The target was the DNA-binding helix-turn-helix domain of an AraC-type transcriptional regulator from Synechococcaceae.

Target sequence: MQIIVKVREYFGLHFQESIDLSQLPALLGISQDCLDLSFMQARGISLSQALQEFRLNKLFAALTDQPRQGLGHAIEACGLSQTKGVVAQFEHAFGIEMPLFMLTCRRAADDRLFRQDHPNSDALVLPT

Starting nanobody (VHH): EVQLVESGGGLVQAGGSLRLSCVASGITLGNYFMAWYRQPPGNERDWVATIFIGIIRYADSVKGRFTVSRDNAKNTLYLQMNSLEPEDTATYYCWDPERDIWGQGTLVTVSS

Here is the predicted structure of the unmutated complex.
């Protein structure tokens, strides 16, 4: 449990940069075997997969937070510029097509601005 | 502090139905993105369904049998599971990807 927290903290500080996962045991002060075993038991995925998922979650948050930024800029800012198939991986992880996701985020942002000016308005209803 | 708590799991015979609940605290579920995942015994977590504002999507394996809904007054996300099959046996989780928060899960066991 404590090892998983340290890994998440490390990813949180460094996900935008290149990460050499082979250096992570030394940086955390534990053996490679200890890290691999503890992480696989707790998460059921590799460190590489966990980093990729972490970055995709950051991409999700970036796009919901600033939905009018360019997709390529957001991908680069999340450390994903060297990853092939980022859009396909995102769509698989979140279960929604990227164009629809981006449109939905932009409309939700506009709706939040509208609701701030018009309290008690009906909830936003988007086409399926 | 954001918390997600799943409930409603249990043992059910094939062909049966269950309704799972995910109660959120610390956030309002209104137009917020939520997803259902499941983890079969000894396997990785699989995506089940997504709800984001008015958009709902289902995995092919559950389409037509499962329905996501939410009750904003109760701050609760639901997964209605009908025509359950033994391969639906799994621990079911709700997930808030923006905050990377998972619930603790609720076990569904479907007997043949």
């Amino acid at each position: 449990m404590q090892i998983i927290v340290k890994v998440r903290e490390y990813f949180g500080l460094h996900f935008q940069e290149s990460i050499d996962l082979s250096q992570l045991p030394a940086l955390l002060g534990i053996s490679q075997d200890c890290l691999d075993l503890s992480f696989m038991q707790a998460r059921g995925i590799s460190l590489s997969q966990a980093l990729q998922e972490f970055r995709l979650n950051k991409l999700f948050a970036a796009l919901t937070d600033q939905p009018r930024q360019g997709l390529g800029h957001a991908i680069e800012a999340c450390g994903l510029s060297q990853t092939k198939g980022v859009v396909a991986q995102f769509e698989h992880a979140f279960g929604i097509e990227m164009p629809l996701f981006m449109l939905t985020c932009r409309r939700a942002a506009d709706d939040r601005l509208f609701r701030q000016d018009h309290p008690n308005s009906d909830a936003l209803v988007l086409p399926t | 502090e954001v918390q997600l708590v799943e409930s409603g799991g249990g043992l059910v015979q094939a062909g049966g139905s269950l309704r799972l609940s995910c109660v959120a605290s610390g956030i309002t579920l209104g137009n917020y993105f939520m997803a259902w995942y499941r983890q079969p015994p000894g396997n990785e977590r699989d995506w089940v369904a997504t709800i984001f504002i008015g958009i709902i999507r289902y995995a092919d394996s559950v389409k037509g049998r499962f329905t996501v809904s939410r009750d904003n007054a109760k701050n609760t996300l639901y997964l209605q599971m009908n025509s359950l099959e033994p391969e639906d046996t799994a621990t079911y989780y709700c997930w808030d990807p923006e905050r990377d928060i998972w619930g603790q899960g609720t076990l569904v066991t479907v007997s043949s």

The site spanned helices and adjoining loops. The target's Phe60 and Phe94 met the binder's Phe33 (CDR1) and Pro97 (CDR3), while its Phe101, Thr104 and Cys105 met the binder's Phe52 (CDR2). Numbering is sequential along each chain. Nothing here was measured; every structure and effect is a computed prediction. Each mutant was made from the current lead, initially the starting nanobody.

F52Y/R57Y/P97S ranked lower than the start. It added a hydroxyl to the binder's Phe52, removed Arg57's salt bridge to the target's Glu97, and replaced Pro97 with a flexible, polar residue. No reliable pose emerged, and the three effects could not be separated.

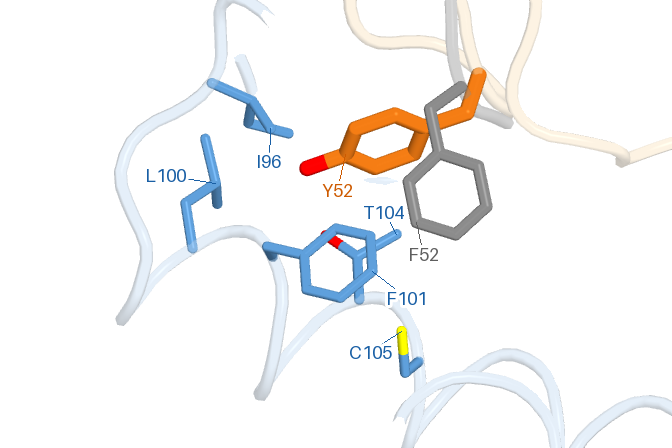
F52Y overlaid on the earlier pose, with the old side chain gray, the new one orange, and target residues including Phe101, Thr104 and Cys105 blue. In every panel, a dashed line is a polar contact in that particular model; the discussion ignores those that don't recur across predictions.

P97I scored below the start. Proline had rested against the target's Phe60 and Phe94, whereas the mutant could not be placed with confidence. Since isoleucine is also nonpolar, proline's compact shape or its restraint of the loop may have mattered.

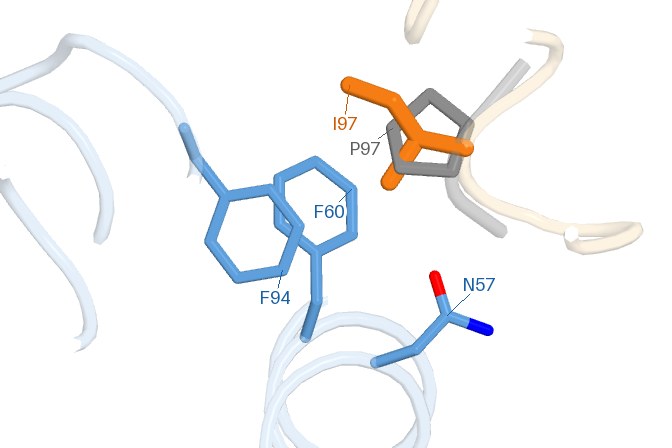
P97I beside the target's Asn57, Phe60 and Phe94.

N31E/F52N/D100Y was predicted to impair binding. Asn31 had only grazed the target's Leu124, but Phe52 had supplied a broad aromatic surface and Asp100 a hydrogen bond to the target's Asn57. Losing either could have been costly, although no dependable pose was available to show it.

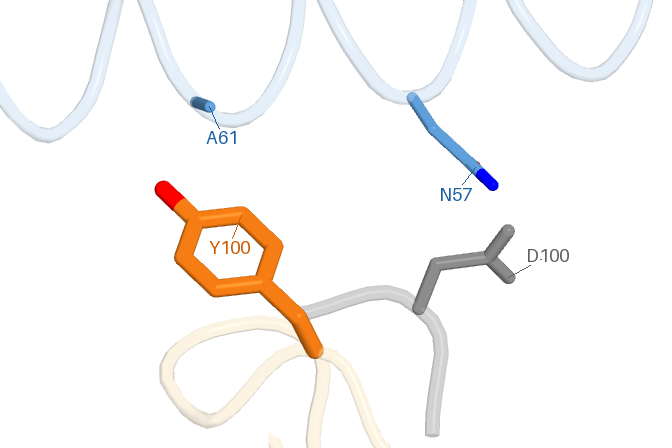
D100Y overlaid on the earlier pose, near the target's Asn57 and Ala61.

F33I/F52L ranked lower than the start. Two rings that had faced the target's Phe60, Phe94 and Phe101 became smaller, branched side chains, and the binding geometry became uncertain. Hydrophobic character alone was apparently insufficient for this pair.

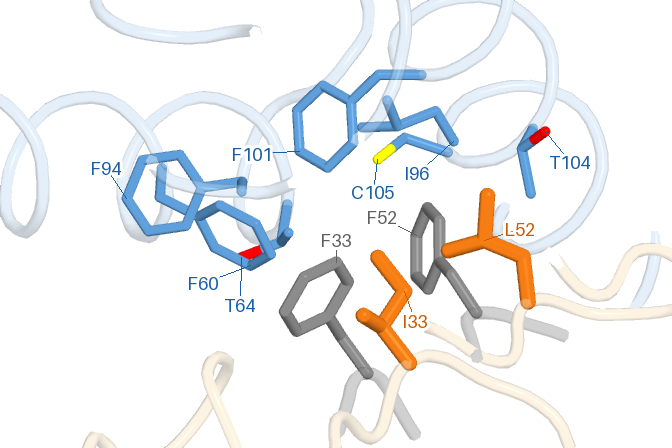
F33I and F52L with the target's Phe60, Phe94, Phe101 and Thr104.

I53Y scored far above the start and became the current lead. Isoleucine had touched the target's Thr104, Leu124 and Leu126; tyrosine kept Thr104 and exchanged the leucines for Ala108. Those two residues lie one helical turn apart, and alanine's small side chain plausibly left room for a flat ring. The gain came despite the loss of Asp100's hydrogen bond to the target's Asn57.

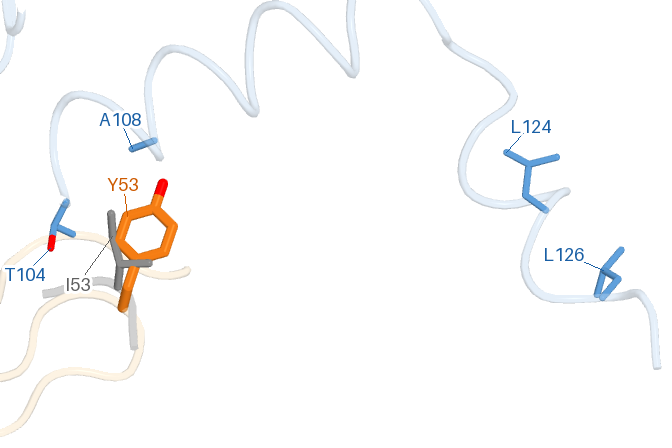
I53Y among the target's Thr104, Ala108, Leu124 and Leu126.

F33W/I55F/P97M was predicted to diminish binding greatly relative to the new lead. Ile55 had lain against the target's Ile96, Leu100 and Thr104, and the other two residues against Phe60 and Phe94. All three replacements were larger, suggesting crowding, but there was no trustworthy pose to confirm it.

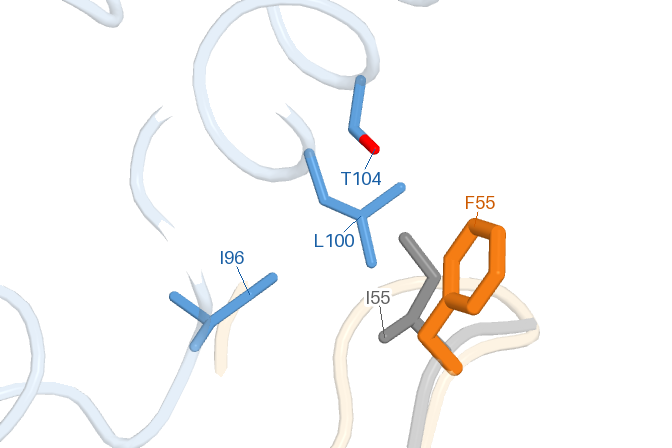
I55F overlaid on the earlier pose, with the target's Ile96, Leu100 and Thr104.

With F52L, predicted affinity was much lower. Leucine still reached the target's Phe101 and Thr104 but lost Cys105, while the binder's Tyr53 picked up Leu126. In this background the ring seemed to fill the site better, though the contact change was modest for so large a drop.

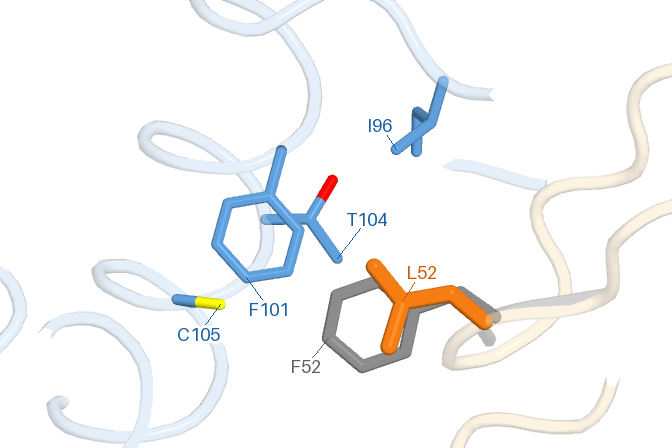
F52L facing the target's Phe101, Thr104 and Cys105.

F33L ranked far lower than the current lead. Phenylalanine had nestled against the target's Phe60 and Phe94, and with leucine no convincing complex was found. This single edit suggested that position 33 needed a ring to fit its aromatic neighbours.

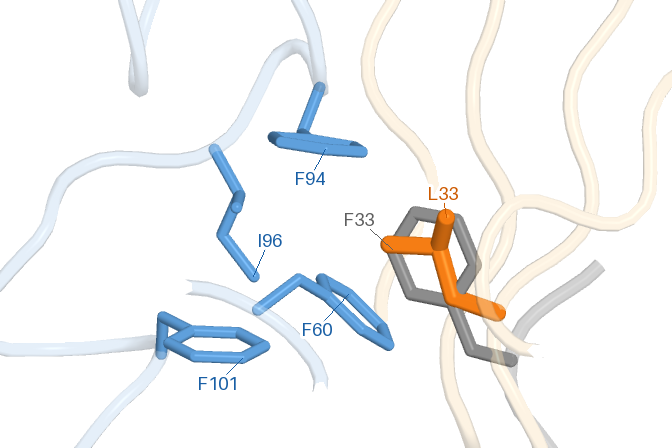
F33L with the target's Phe60, Phe94, Ile96 and Phe101.

G54Q/I55V was predicted to improve binding, and both edits were carried forward. Gly54 had lacked a stable partner, whereas glutamine brushed the target's Arg107 and Leu126. Valine retained the target's Ile96 and Leu100 but released Thr104, and the binder's Tyr53 gained a hydrogen bond to Asp111. CDR2 may have settled more favorably, though neither edit could be credited alone.

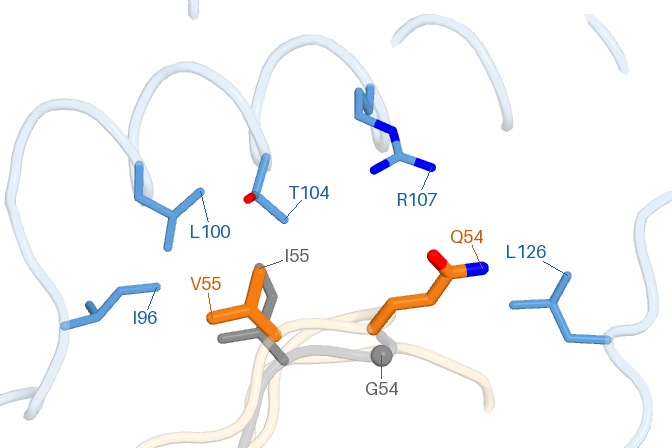
G54Q and I55V near the target's Ile96, Leu100, Arg107 and Leu126.

F33W/Y53S scored far below the current lead. Serine removed the ring that had covered the target's Thr104, Ala108 and Asp111 and carried a hydroxyl to that aspartate. Tryptophan added bulk where Phe33 had met the target's Phe60, Phe94 and Phe101. Either could have been responsible, and the mutant's placement remained unresolved.

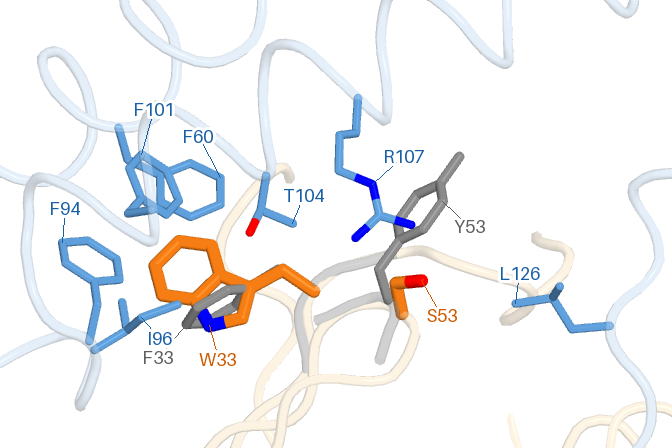
F33W and Y53S overlaid on the earlier pose, with the target's Phe60, Phe94, Phe101 and Thr104.

Predicted affinity was lower for F33Y/F52Y/P97R. Both tyrosines preserved most of the earlier packing, and Tyr33 added a hydrogen bond to the backbone of the target's Phe94 while losing Phe101. Arg97 kept the target's Phe60 and bonded to the Asn57 backbone, but gave up Phe94. The new hydrogen bonds perhaps failed to repay the lost packing and the cost of burying polar groups.

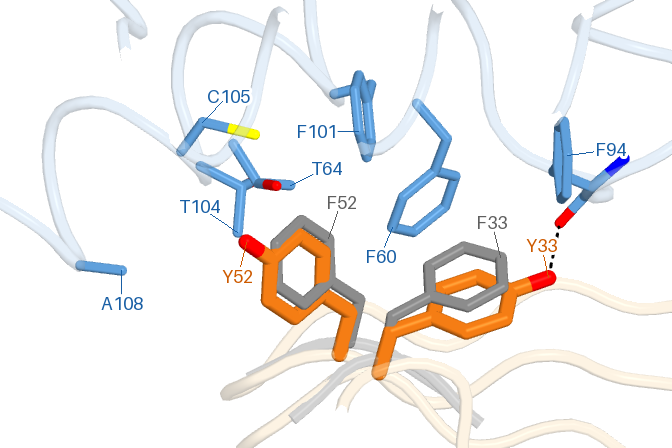
F33Y and F52Y beside the target's Phe60, Phe94, Phe101 and Cys105.

E98K was predicted to boost binding and joined the current lead. Glutamate had merely skimmed the target's Phe60, whereas lysine formed a salt bridge with Asp65, so the charge reversal probably suited an acidic neighbour. Elsewhere, the binder's Tyr32 gained contact with Arg112 and its Tyr53 with Arg107. Tyr53 lost its hydrogen bond to the target's Asp111, and Val55 traded the target's Ile96 for Thr104.

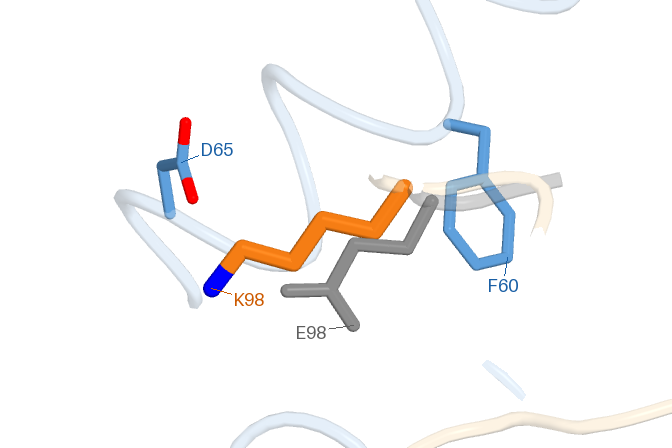
E98K with the target's Phe60 and Asp65.

F52Y/P97L/D100G ranked far lower. Asp100 had by then been paired with the target's Arg8; glycine abolished that salt bridge, and its backbone bonded to Arg112 instead. Residue 52 moved to the target's Ile96 and Leu100, while Leu97 left Phe60 and Phe94 for the patch Phe52 had occupied. The nanobody had adopted a different pose, so these contacts could not be read as local effects.

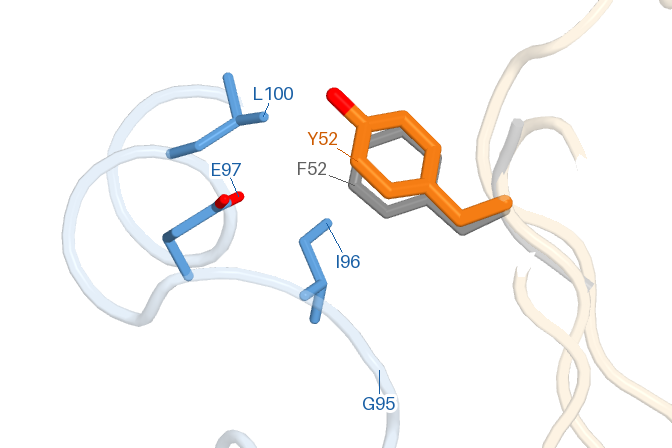
F52Y with the old binder overlaid on the new pose, near the target's Gly95, Ile96, Glu97 and Leu100.

L29I/Y53W/D100E scored above the current lead and replaced it. Position 29 made no lasting target contact before or after. Tryptophan covered the same target residues as tyrosine, namely Thr104, Arg107, Ala108 and Asp111, and glutamate preserved the bridge to Arg8. The binder's Phe52 also reached Ala108. A broader ring or a longer acidic arm may have helped, but the nearly unchanged contacts did not identify the cause.

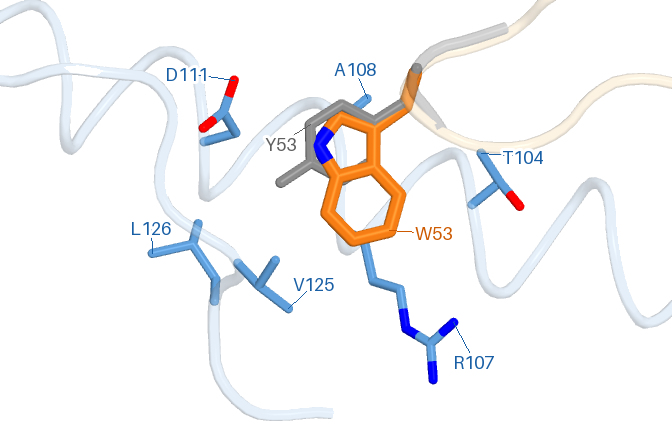
Y53W against the target's Thr104, Arg107, Ala108 and Asp111.

F33D was predicted to impair binding severely. The ring that had met the target's Phe60 and Phe94 became a short carboxylate, and no credible pose remained. Lost packing and the cost of stripping water from a charge were the likely reasons.

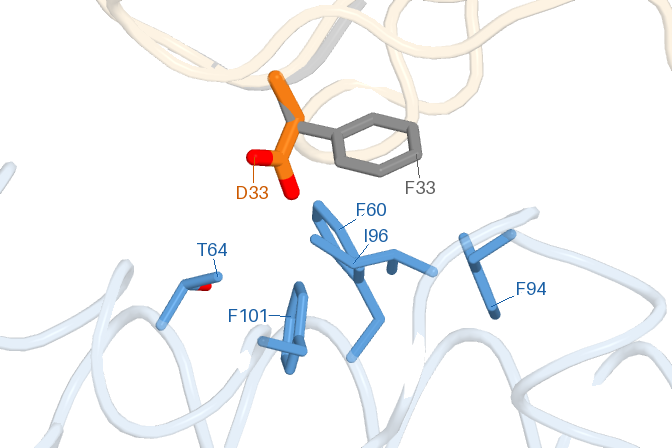
F33D overlaid on the earlier pose, among the target's Phe60, Phe94 and Phe101.

F33Y/F52L ranked about level with the current lead, which was retained. Tyr33 kept the target's Phe60 and Phe94 and hydrogen-bonded to the latter's backbone. Leu52 held the target's Phe101 and Thr104 but lost Cys105 and Ala108, while the binder's Tyr32 gained a hydrogen bond to Arg112. Because F52L alone had been very costly, Tyr33 may have compensated, or the intervening edits may have made leucine easier to tolerate.

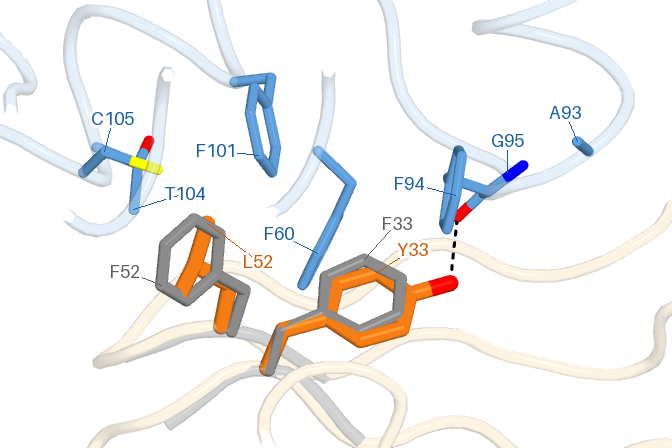
F33Y and F52L with the target's Phe60, Phe94, Phe101 and Thr104.

The best design overall carried L29I/Y53W/D100E on top of the earlier accepted edits, amounting to L29I/I53W/G54Q/I55V/E98K/D100E relative to the start. It ranked far higher than the starting nanobody, and its interface was predicted with confidence.

Final sequence: EVQLVESGGGLVQAGGSLRLSCVASGITIGNYFMAWYRQPPGNERDWVATIFWQVIRYADSVKGRFTVSRDNAKNTLYLQMNSLEPEDTATYYCWDPKREIWGQGTLVTVSS

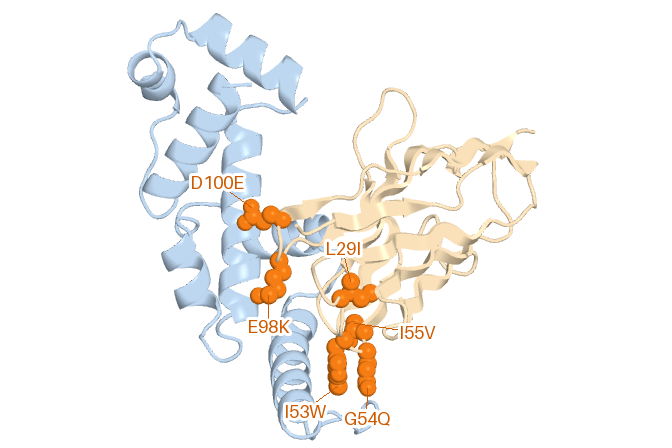
The final complex, with the target pale blue, the binder pale orange and the side chains that differ from the start as orange spheres.

The predictions favored an aromatic core with complementary charges around it. On the binder, that meant phenylalanine, or possibly tyrosine, at 33 and proline at 97 against the target's Phe60 and Phe94. It also meant phenylalanine at 52 and a large aromatic residue at 53 along the target helix from Phe101 to Asp111, with a compact hydrophobic residue at 55 beside Leu100. The binder's Arg57, Lys98 and Glu100 paired with the target's Glu97, Asp65 and Arg8, respectively, and its Asn31 hydrogen-bonded to Ala108, Asp111 and Arg112. Its Tyr37, Trp47, Thr50 and Trp95, never edited, held the target's Ala93 to Gly95.

The predictions disfavored aliphatic or acidic residues at 33 and, on the evidence of combined edits only, tryptophan at 33 and serine at 53. Shrinking Phe52 was risky and depended on context, and every mutant that replaced Pro97 ranked lower.